# Substitutions in a minibinder against a Thalassotalea YqcC family protein

Target, a YqcC family protein from Thalassotalea: MNKSQQLKDLLVALQSELEVLALWQTELPSAAQLASTQPFCVDTLRFEQWLQFIFIPRISAMMDAKQPLPSQISLCPMAEESFKSHGEKAAKLINTIADIDELLSGQRHQTLFVQPQEFRL

Starting binder: RRRSRLYLVPIQDEDDNFFAYFVRVDGDTLTIRDDDDGDTIRVTIDLDDDENAYRVFDPSKGRYLNVRLIPR

Folding the sequences together gives this model.
């Protein structure tokens, strides 16, 4: 299956899981927040805001422009720390992010809710 | 007496690659490396500094990284 189509499906799932947890917001962060030079805008944005307003739009624009996709991606450590208070409710969200890591980098960077390989297809 | 500490280490490079790792450190220096089959990143940071945000040079790739340290 086409990597670009698989990624499109994963970004749809990512938005859906953020919505399920009420982490998808309608209000745009300020221009100053979005302009942070810190990794993941960790000084100005929550991780779910970075996903919604930076990561998803940037990856979508790259796919639409047929640009090379990032090959060095490791999002799960941020997700596991950021969503730790959600407990098991975040399991699907974290697994979706792990699928994105694996698709783009070839590596699955999760430590929580890890499914045995025999159950992942 | 030896203390180990776990850090969450978010990183962004000049090409907008985004990495984060959990790194356990036994000492005053943090070295980040991706032990997977992908690219290896090696960054050494002096943990005796009070800073939690760094711009460091990665000589293996000839590029700068923005790095943040978050103790767990």
């Amino acid at each position: 299956m086409n990597k670009s189509q698989q990624l499109k499906d994963l970004l749809v799932a990512l938005q859906s899981e953020l919505e399920v947890l009420a982490l998808w917001q309608t209000e745009l962060p300020s221009a100053a927040q979005l302009a942070s030079t810190q990794p993941f805008c960790v000084d100005t944005l929550r991780f779910e805001q970075w996903l919604q307003f930076i990561f998803i739009p940037r990856i979508s624009a790259m796919m639409d422009a047929k640009q090379p996709l990032p090959s060095q991606i490791s999002l799960c450590p941020m997700a596991e720390e950021s969503f730790k208070s959600h407990g098991e409710k975040a399991a699907k969200l974290i697994n979706t992010i792990a699928d994105i890591d694996e698709l783009l980098s070839g590596q699955r960077h999760q430590t929580l809710f890890v499914q045995p390989q025999e159950f992942r297809l | 007496r030896r203390r180990s500490r776990l850090y969450l280490v978010p990183i962004q490079d000049e090409d907008d690659n985004f990495f984060a790792y959990f790194v356990r450190v036994d000492g005053d220096t943090l070295t980040i490396r991706d032990d997977d089959d992908g690219d290896t990143i090696r960054v050494t940071i002096d943990l005796d500094d009070d800073e939690n945000a760094y711009r460091v040079f990665d000589p293996s790739k000839g590029r700068y990284l923005n790095v943040r340290l978050i103790p767990r």

All structures and binding effects described here were inferred by computation, and none was observed experimentally.

## p.Leu8Ile

Leu8, in the binder's first strand, lay against the target's helical Pro77, Met78 and Glu81. With isoleucine there, the modelled interaction got much weaker. Only the Glu81 contact remained, suggesting that a side chain branched next to the backbone fitted this helix poorly.

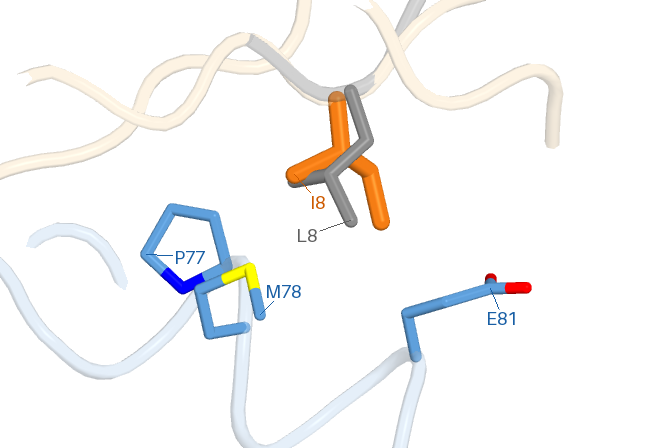
Close-up of p.Leu8Ile, with the old side chain in gray, the new one in orange, and target Pro77, Met78 and Glu81 in blue. Only one of the repeated predictions is pictured each time, with dashes for its possible hydrogen bonds; the text goes by what most predictions agree on, which may be fewer bonds.

## p.Pro10Asn/p.Asp16Gly/p.Phe18Glu

Binder Pro10 touched target Phe40 and Met78, and Asp16 formed a salt bridge with target Arg58. Binder Phe18, in the second strand, met target Phe40 and Trp50 and made a backbone hydrogen bond with Ser74.

The combination was predicted to be strongly deleterious. Asn10 lost Met78, Gly16 could not form the salt bridge, and Glu18 placed a charge among the target's aromatic rings. Any of these could have contributed.

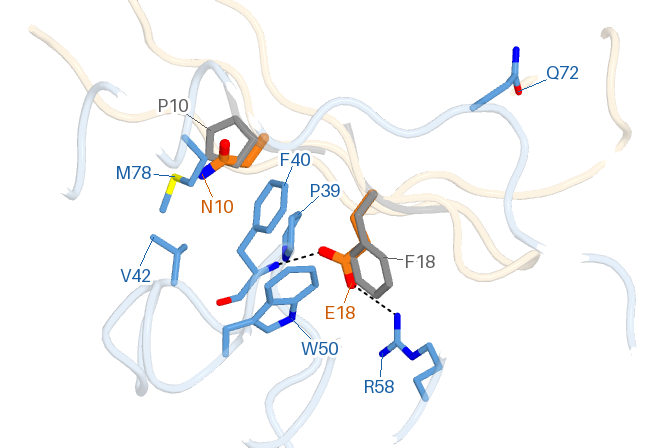
Close-up of p.Phe18Glu and p.Pro10Asn with target residues including Pro39, Phe40, Trp50 and Met78.

## p.Arg68Tyr

Arg68, in the binder's sixth strand, rested on Pro39 and Val42 in a target loop. This mutant was predicted to bind more tightly. Tyr68 kept both contacts and added target Gln38, probably because a broad ring covered this largely nonpolar patch better than a flexible, charged chain. The mutant became the template, the best design so far and the basis for further changes.

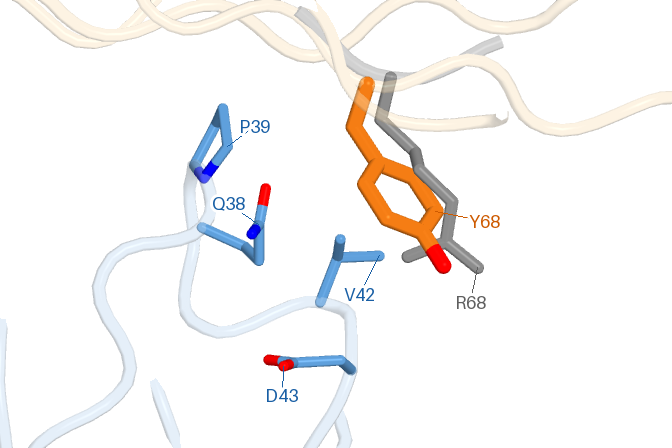
Close-up of p.Arg68Tyr with target Gln38, Pro39, Val42 and Asp43.

## p.Gln12Glu/p.Asn17Tyr

Binder Gln12 touched target Pro39, while Asn17 lay against target Gln72 and hydrogen-bonded to its backbone. The pair was predicted to weaken binding greatly, and no reliable complex emerged. The added charge or the loss of asparagine's hydrogen bond might have been responsible.

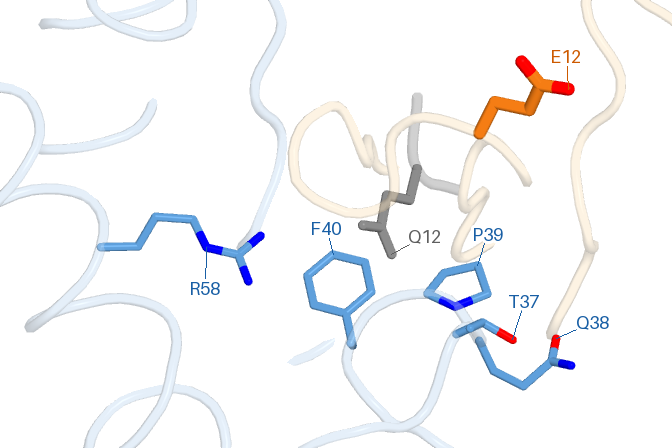
Close-up of p.Gln12Glu, overlaid on the template's pose, with target residues including Gln38, Pro39 and Phe40.

## p.Leu8Trp/p.Asp37Gln/p.Arg63Lys

Binder Leu8 contacted target Pro77, Met78 and Glu81, the loop residue Asp37 had no consistent partner, and Arg63 hydrogen-bonded to target Gln72. Together, the substitutions were predicted to be beneficial.

Trp8 kept all three partners, Gln37 reached target Gln107, and Lys63 only grazed Gln72. Binder Pro10 gained target Pro39 and Val42, and Phe18 gained Ile73, although binder Ala20 lost its hydrogen bonds to target Ser74. Broader nonpolar packing may have outweighed the lost bonds, but no single substitution could be credited. All three entered the template.

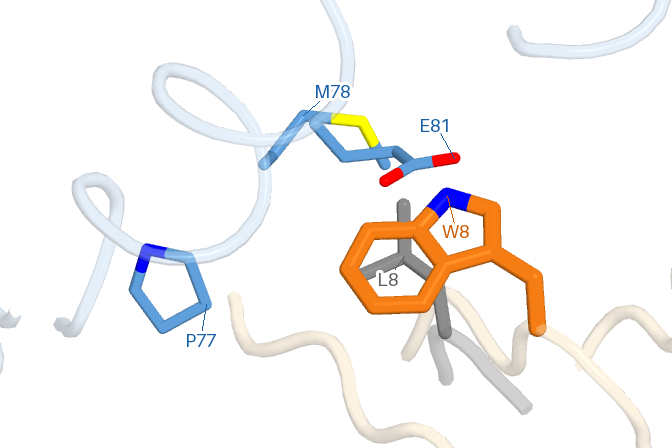
Close-up of p.Leu8Trp with target Pro77, Met78 and Glu81.

## p.Trp8Leu/p.Phe18His

Binder Trp8 covered target Pro77, Met78 and Glu81, while Phe18 sat among target Pro39, Phe40, Trp50 and Ile73. The modelled interaction became far weaker. The binder adopted a different pose, with Leu8 on target Phe40 and Val42 and His18 hardly engaged. Leucine had been accommodated earlier, which cast suspicion on the histidine without isolating it.

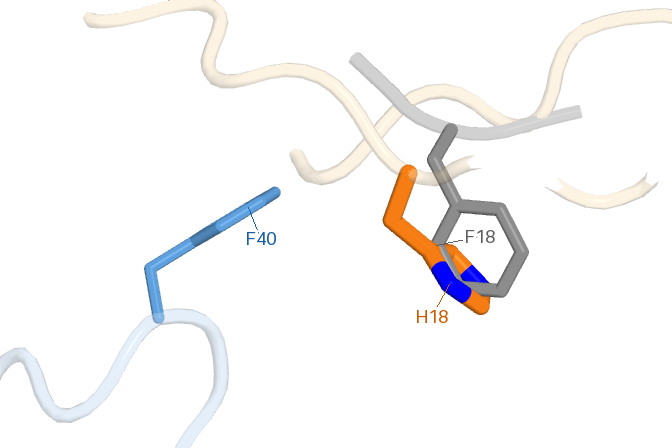
Close-up of p.Phe18His near target Phe40, with the old binder overlaid on the new pose.

## p.Asp15Val

Asp15, in a binder loop, only brushed target Pro70. Valine was predicted to be highly deleterious and made no lasting target contact. The contacts did not explain the result, though aspartate often stabilizes turns and may have shaped this loop.

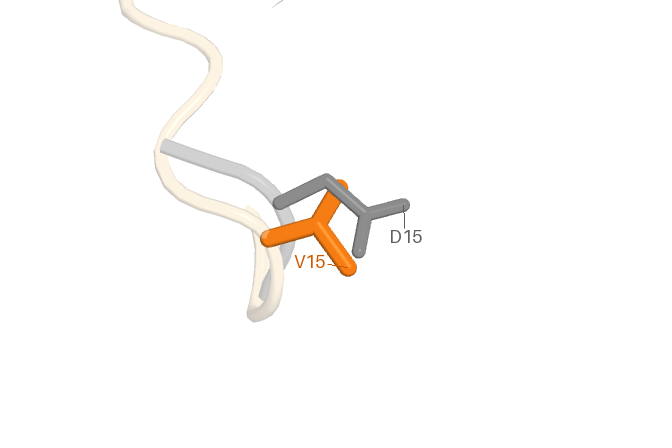
Close-up of p.Asp15Val, with no target residue near enough to be drawn.

## p.Asp15Ile/p.Phe22Leu

Binder Asp15 lay at the edge of target Pro70, and Phe22, in the second strand, leaned on target Glu81. The mutant was predicted to bind much more weakly and had no dependable pose. Isoleucine resembles valine in branching next to the backbone, so it may have disturbed the loop similarly, but Leu22 could also have mattered.

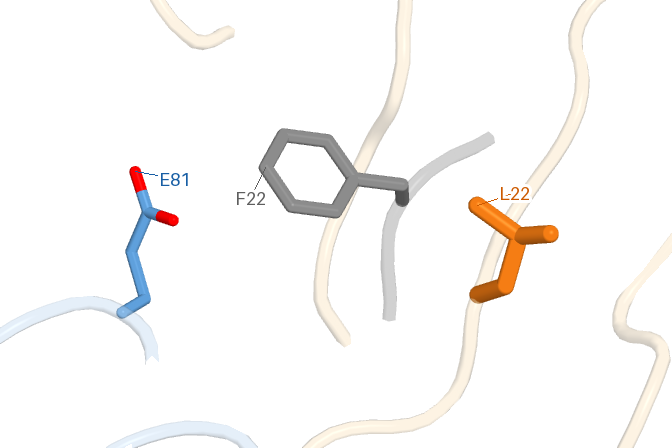
Close-up of p.Phe22Leu beside target Glu81, overlaid on the template's pose.

## p.Phe18Glu

Binder Phe18 filled the space among target Pro39, Phe40, Trp50 and Ile73. Glutamate alone was predicted to weaken binding severely, and the binder could not be placed with confidence. Burying a carboxylate in this hydrophobic pocket would probably cost hydration with little compensation.

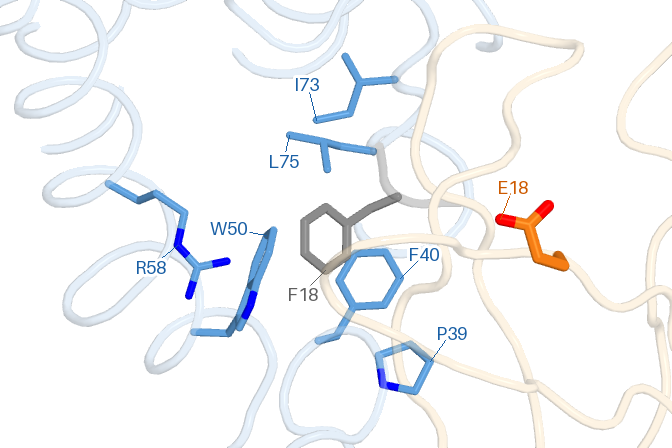
Close-up of p.Phe18Glu, overlaid on the template's pose, with target residues including Pro39, Phe40, Trp50 and Ile73.

## p.Phe19Ala/p.Phe22Arg

In the binder's second strand, Phe19 touched target Gln72 and Phe22 touched target Glu81. With both replaced, the modelled interaction got stronger. Ala19 made only glancing contact with target Phe40 and Ser74, while Arg22 formed a salt bridge with Glu81. Both rings had faced polar residues, and charge pairing plausibly suited Glu81 better, although removing Phe19 might also have helped. Both substitutions were carried into the template.

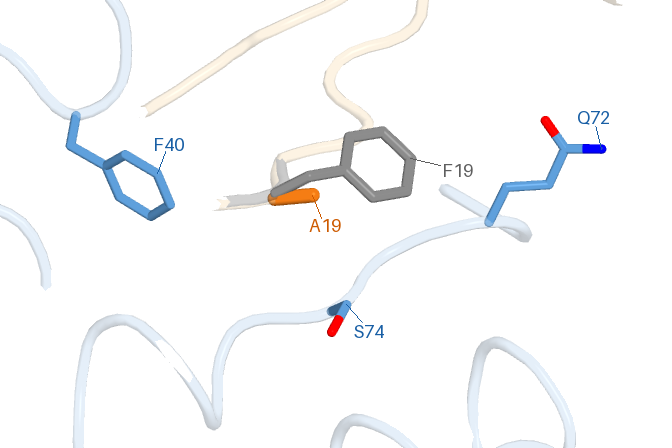
Close-up of p.Phe19Ala with target Phe40, Gln72 and Ser74.

## p.Pro10Leu/p.Phe18His

Binder Pro10 nestled against target Pro39, Phe40, Val42 and Met78, and Phe18 occupied the neighboring pocket. A large loss of binding strength was predicted. Leu10 kept the same partners, but His18 lost target Ile73, and the salt bridge from binder Arg22 disappeared. Binder Ala20 regained a backbone hydrogen bond with target Ser74, which apparently could not compensate.

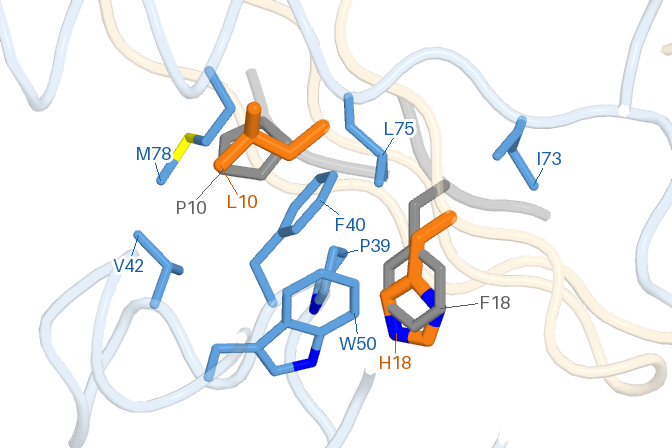
Close-up of p.Phe18His and p.Pro10Leu with target residues including Phe40, Trp50, Ile73 and Met78.

## p.Phe18His/p.Asp36Asn/p.Thr40Ser

Binder Phe18 sat in its pocket, and the loop residue Asp36 touched target Gln107 and hydrogen-bonded to His109. Binder Thr40, in the fourth strand, had no regular target contact. This mutant was predicted to bind far more weakly. Without a credible pose, the three effects could not be separated.

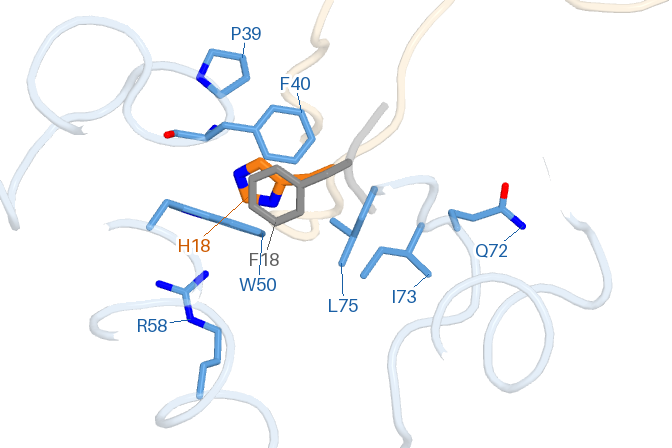
Close-up of p.Phe18His with target residues including Pro39, Phe40, Trp50 and Ile73.

## p.Phe18His

Here only the binder's Phe18 changed, removing its phenyl ring from target Pro39, Phe40, Trp50 and Ile73. The substitution was predicted to be strongly deleterious, leaving the pose uncertain. Histidine is aromatic but smaller and more polar, so the pocket seemed to require hydrophobic bulk. This change could have sufficed to impair the earlier His18 mutants.

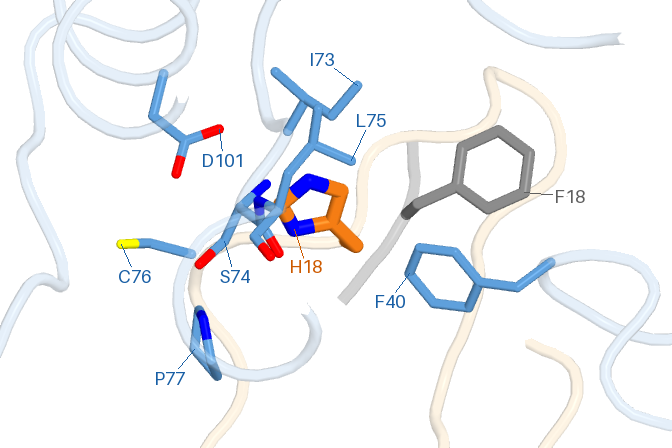
Close-up of p.Phe18His, overlaid on the template's pose, with target residues including Phe40, Ile73, Ser74 and Leu75.

## p.Pro10Leu

Binder Pro10, in the first strand, contacted target Pro39, Phe40, Val42 and Met78. With leucine alone, the modelled interaction got much weaker. Those partners remained, but binder Phe18 lost target Pro39, Tyr68 lost target Asp43, and Asp36 lost its hydrogen bond to target His109. A bulkier residue with a freer backbone may have shifted the binder's seating.

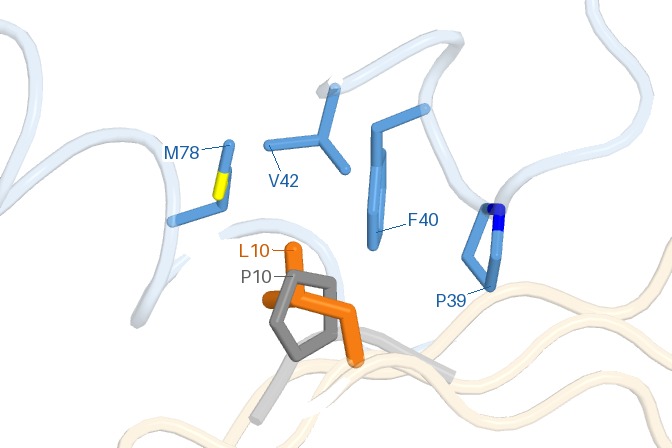
Close-up of p.Pro10Leu with target Pro39, Phe40, Val42 and Met78.

## p.Lys63Arg

Lys63, in the binder's sixth strand, scarcely reached target Gln72. Restoring arginine was predicted to weaken binding sharply and gave no trustworthy pose. The contacts offered no explanation. Arginine had hydrogen-bonded to Gln72 in earlier templates, so its effect apparently depended on the surrounding sequence.

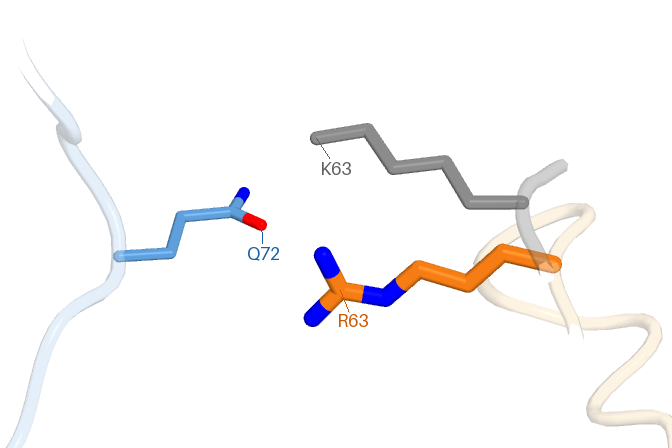
Close-up of p.Lys63Arg beside target Gln72, overlaid on the template's pose.

## p.Asp36Asn/p.Asn66Thr

Binder Asp36 engaged target Gln107 and His109, while Asn66, in the sixth strand, touched target Pro39 and hydrogen-bonded to the backbone of Thr37. The pair was predicted to be highly deleterious, and no convincing complex formed. Either substitution might have disrupted a hydrogen bond, but neither was tested alone.

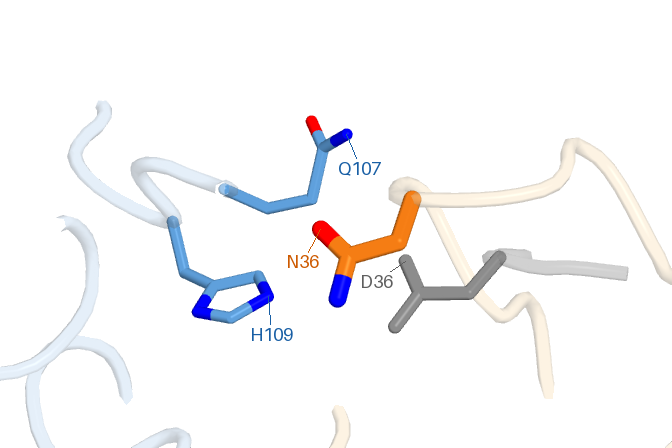
Close-up of p.Asp36Asn with target Gln107 and His109.

## What the predictions favored

The best design carried p.Leu8Trp/p.Phe19Ala/p.Phe22Arg/p.Asp37Gln/p.Arg63Lys/p.Arg68Tyr. It had a confidently modelled interface and was predicted to bind far more tightly than the starting binder.

Final binder: RRRSRLYWVPIQDEDDNFAAYRVRVDGDTLTIRDDDQGDTIRVTIDLDDDENAYRVFDPSKGKYLNVYLIPR

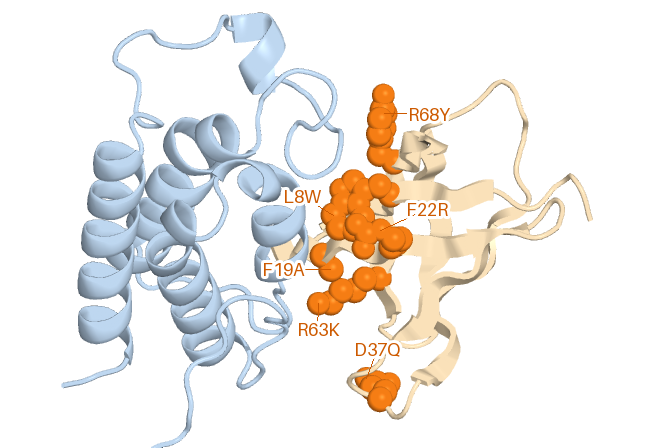
The whole final complex, with the target in pale blue, the binder in pale orange, and side chains that differ from the start as orange spheres.

The predictions favored a nonpolar center built around target Pro39, Phe40, Trp50 and Met78. Binder position 18 called for phenylalanine, with its backbone bonded to target Ser74, and position 10 for compact proline. Tyrosine at 68 suited target Gln38, Pro39 and Val42. Position 8 seemed to need a side chain reaching target Pro77 and Met78, as leucine and tryptophan did.

Polar partners surrounded this center. Binder Asp16 paired with target Arg58, and binder Arg22 and Arg72 with target Glu81. Binder Asn17, Asp36 and Asn66 hydrogen-bonded to target Gln72, His109 and Thr37, respectively, although their individual contributions were not isolated.

The predictions argued against polar or charged residues at binder position 18, leucine at 10, and isoleucine at 8. They also favored keeping Asp15 and, in the final context, Lys63, even though both hardly touched the target.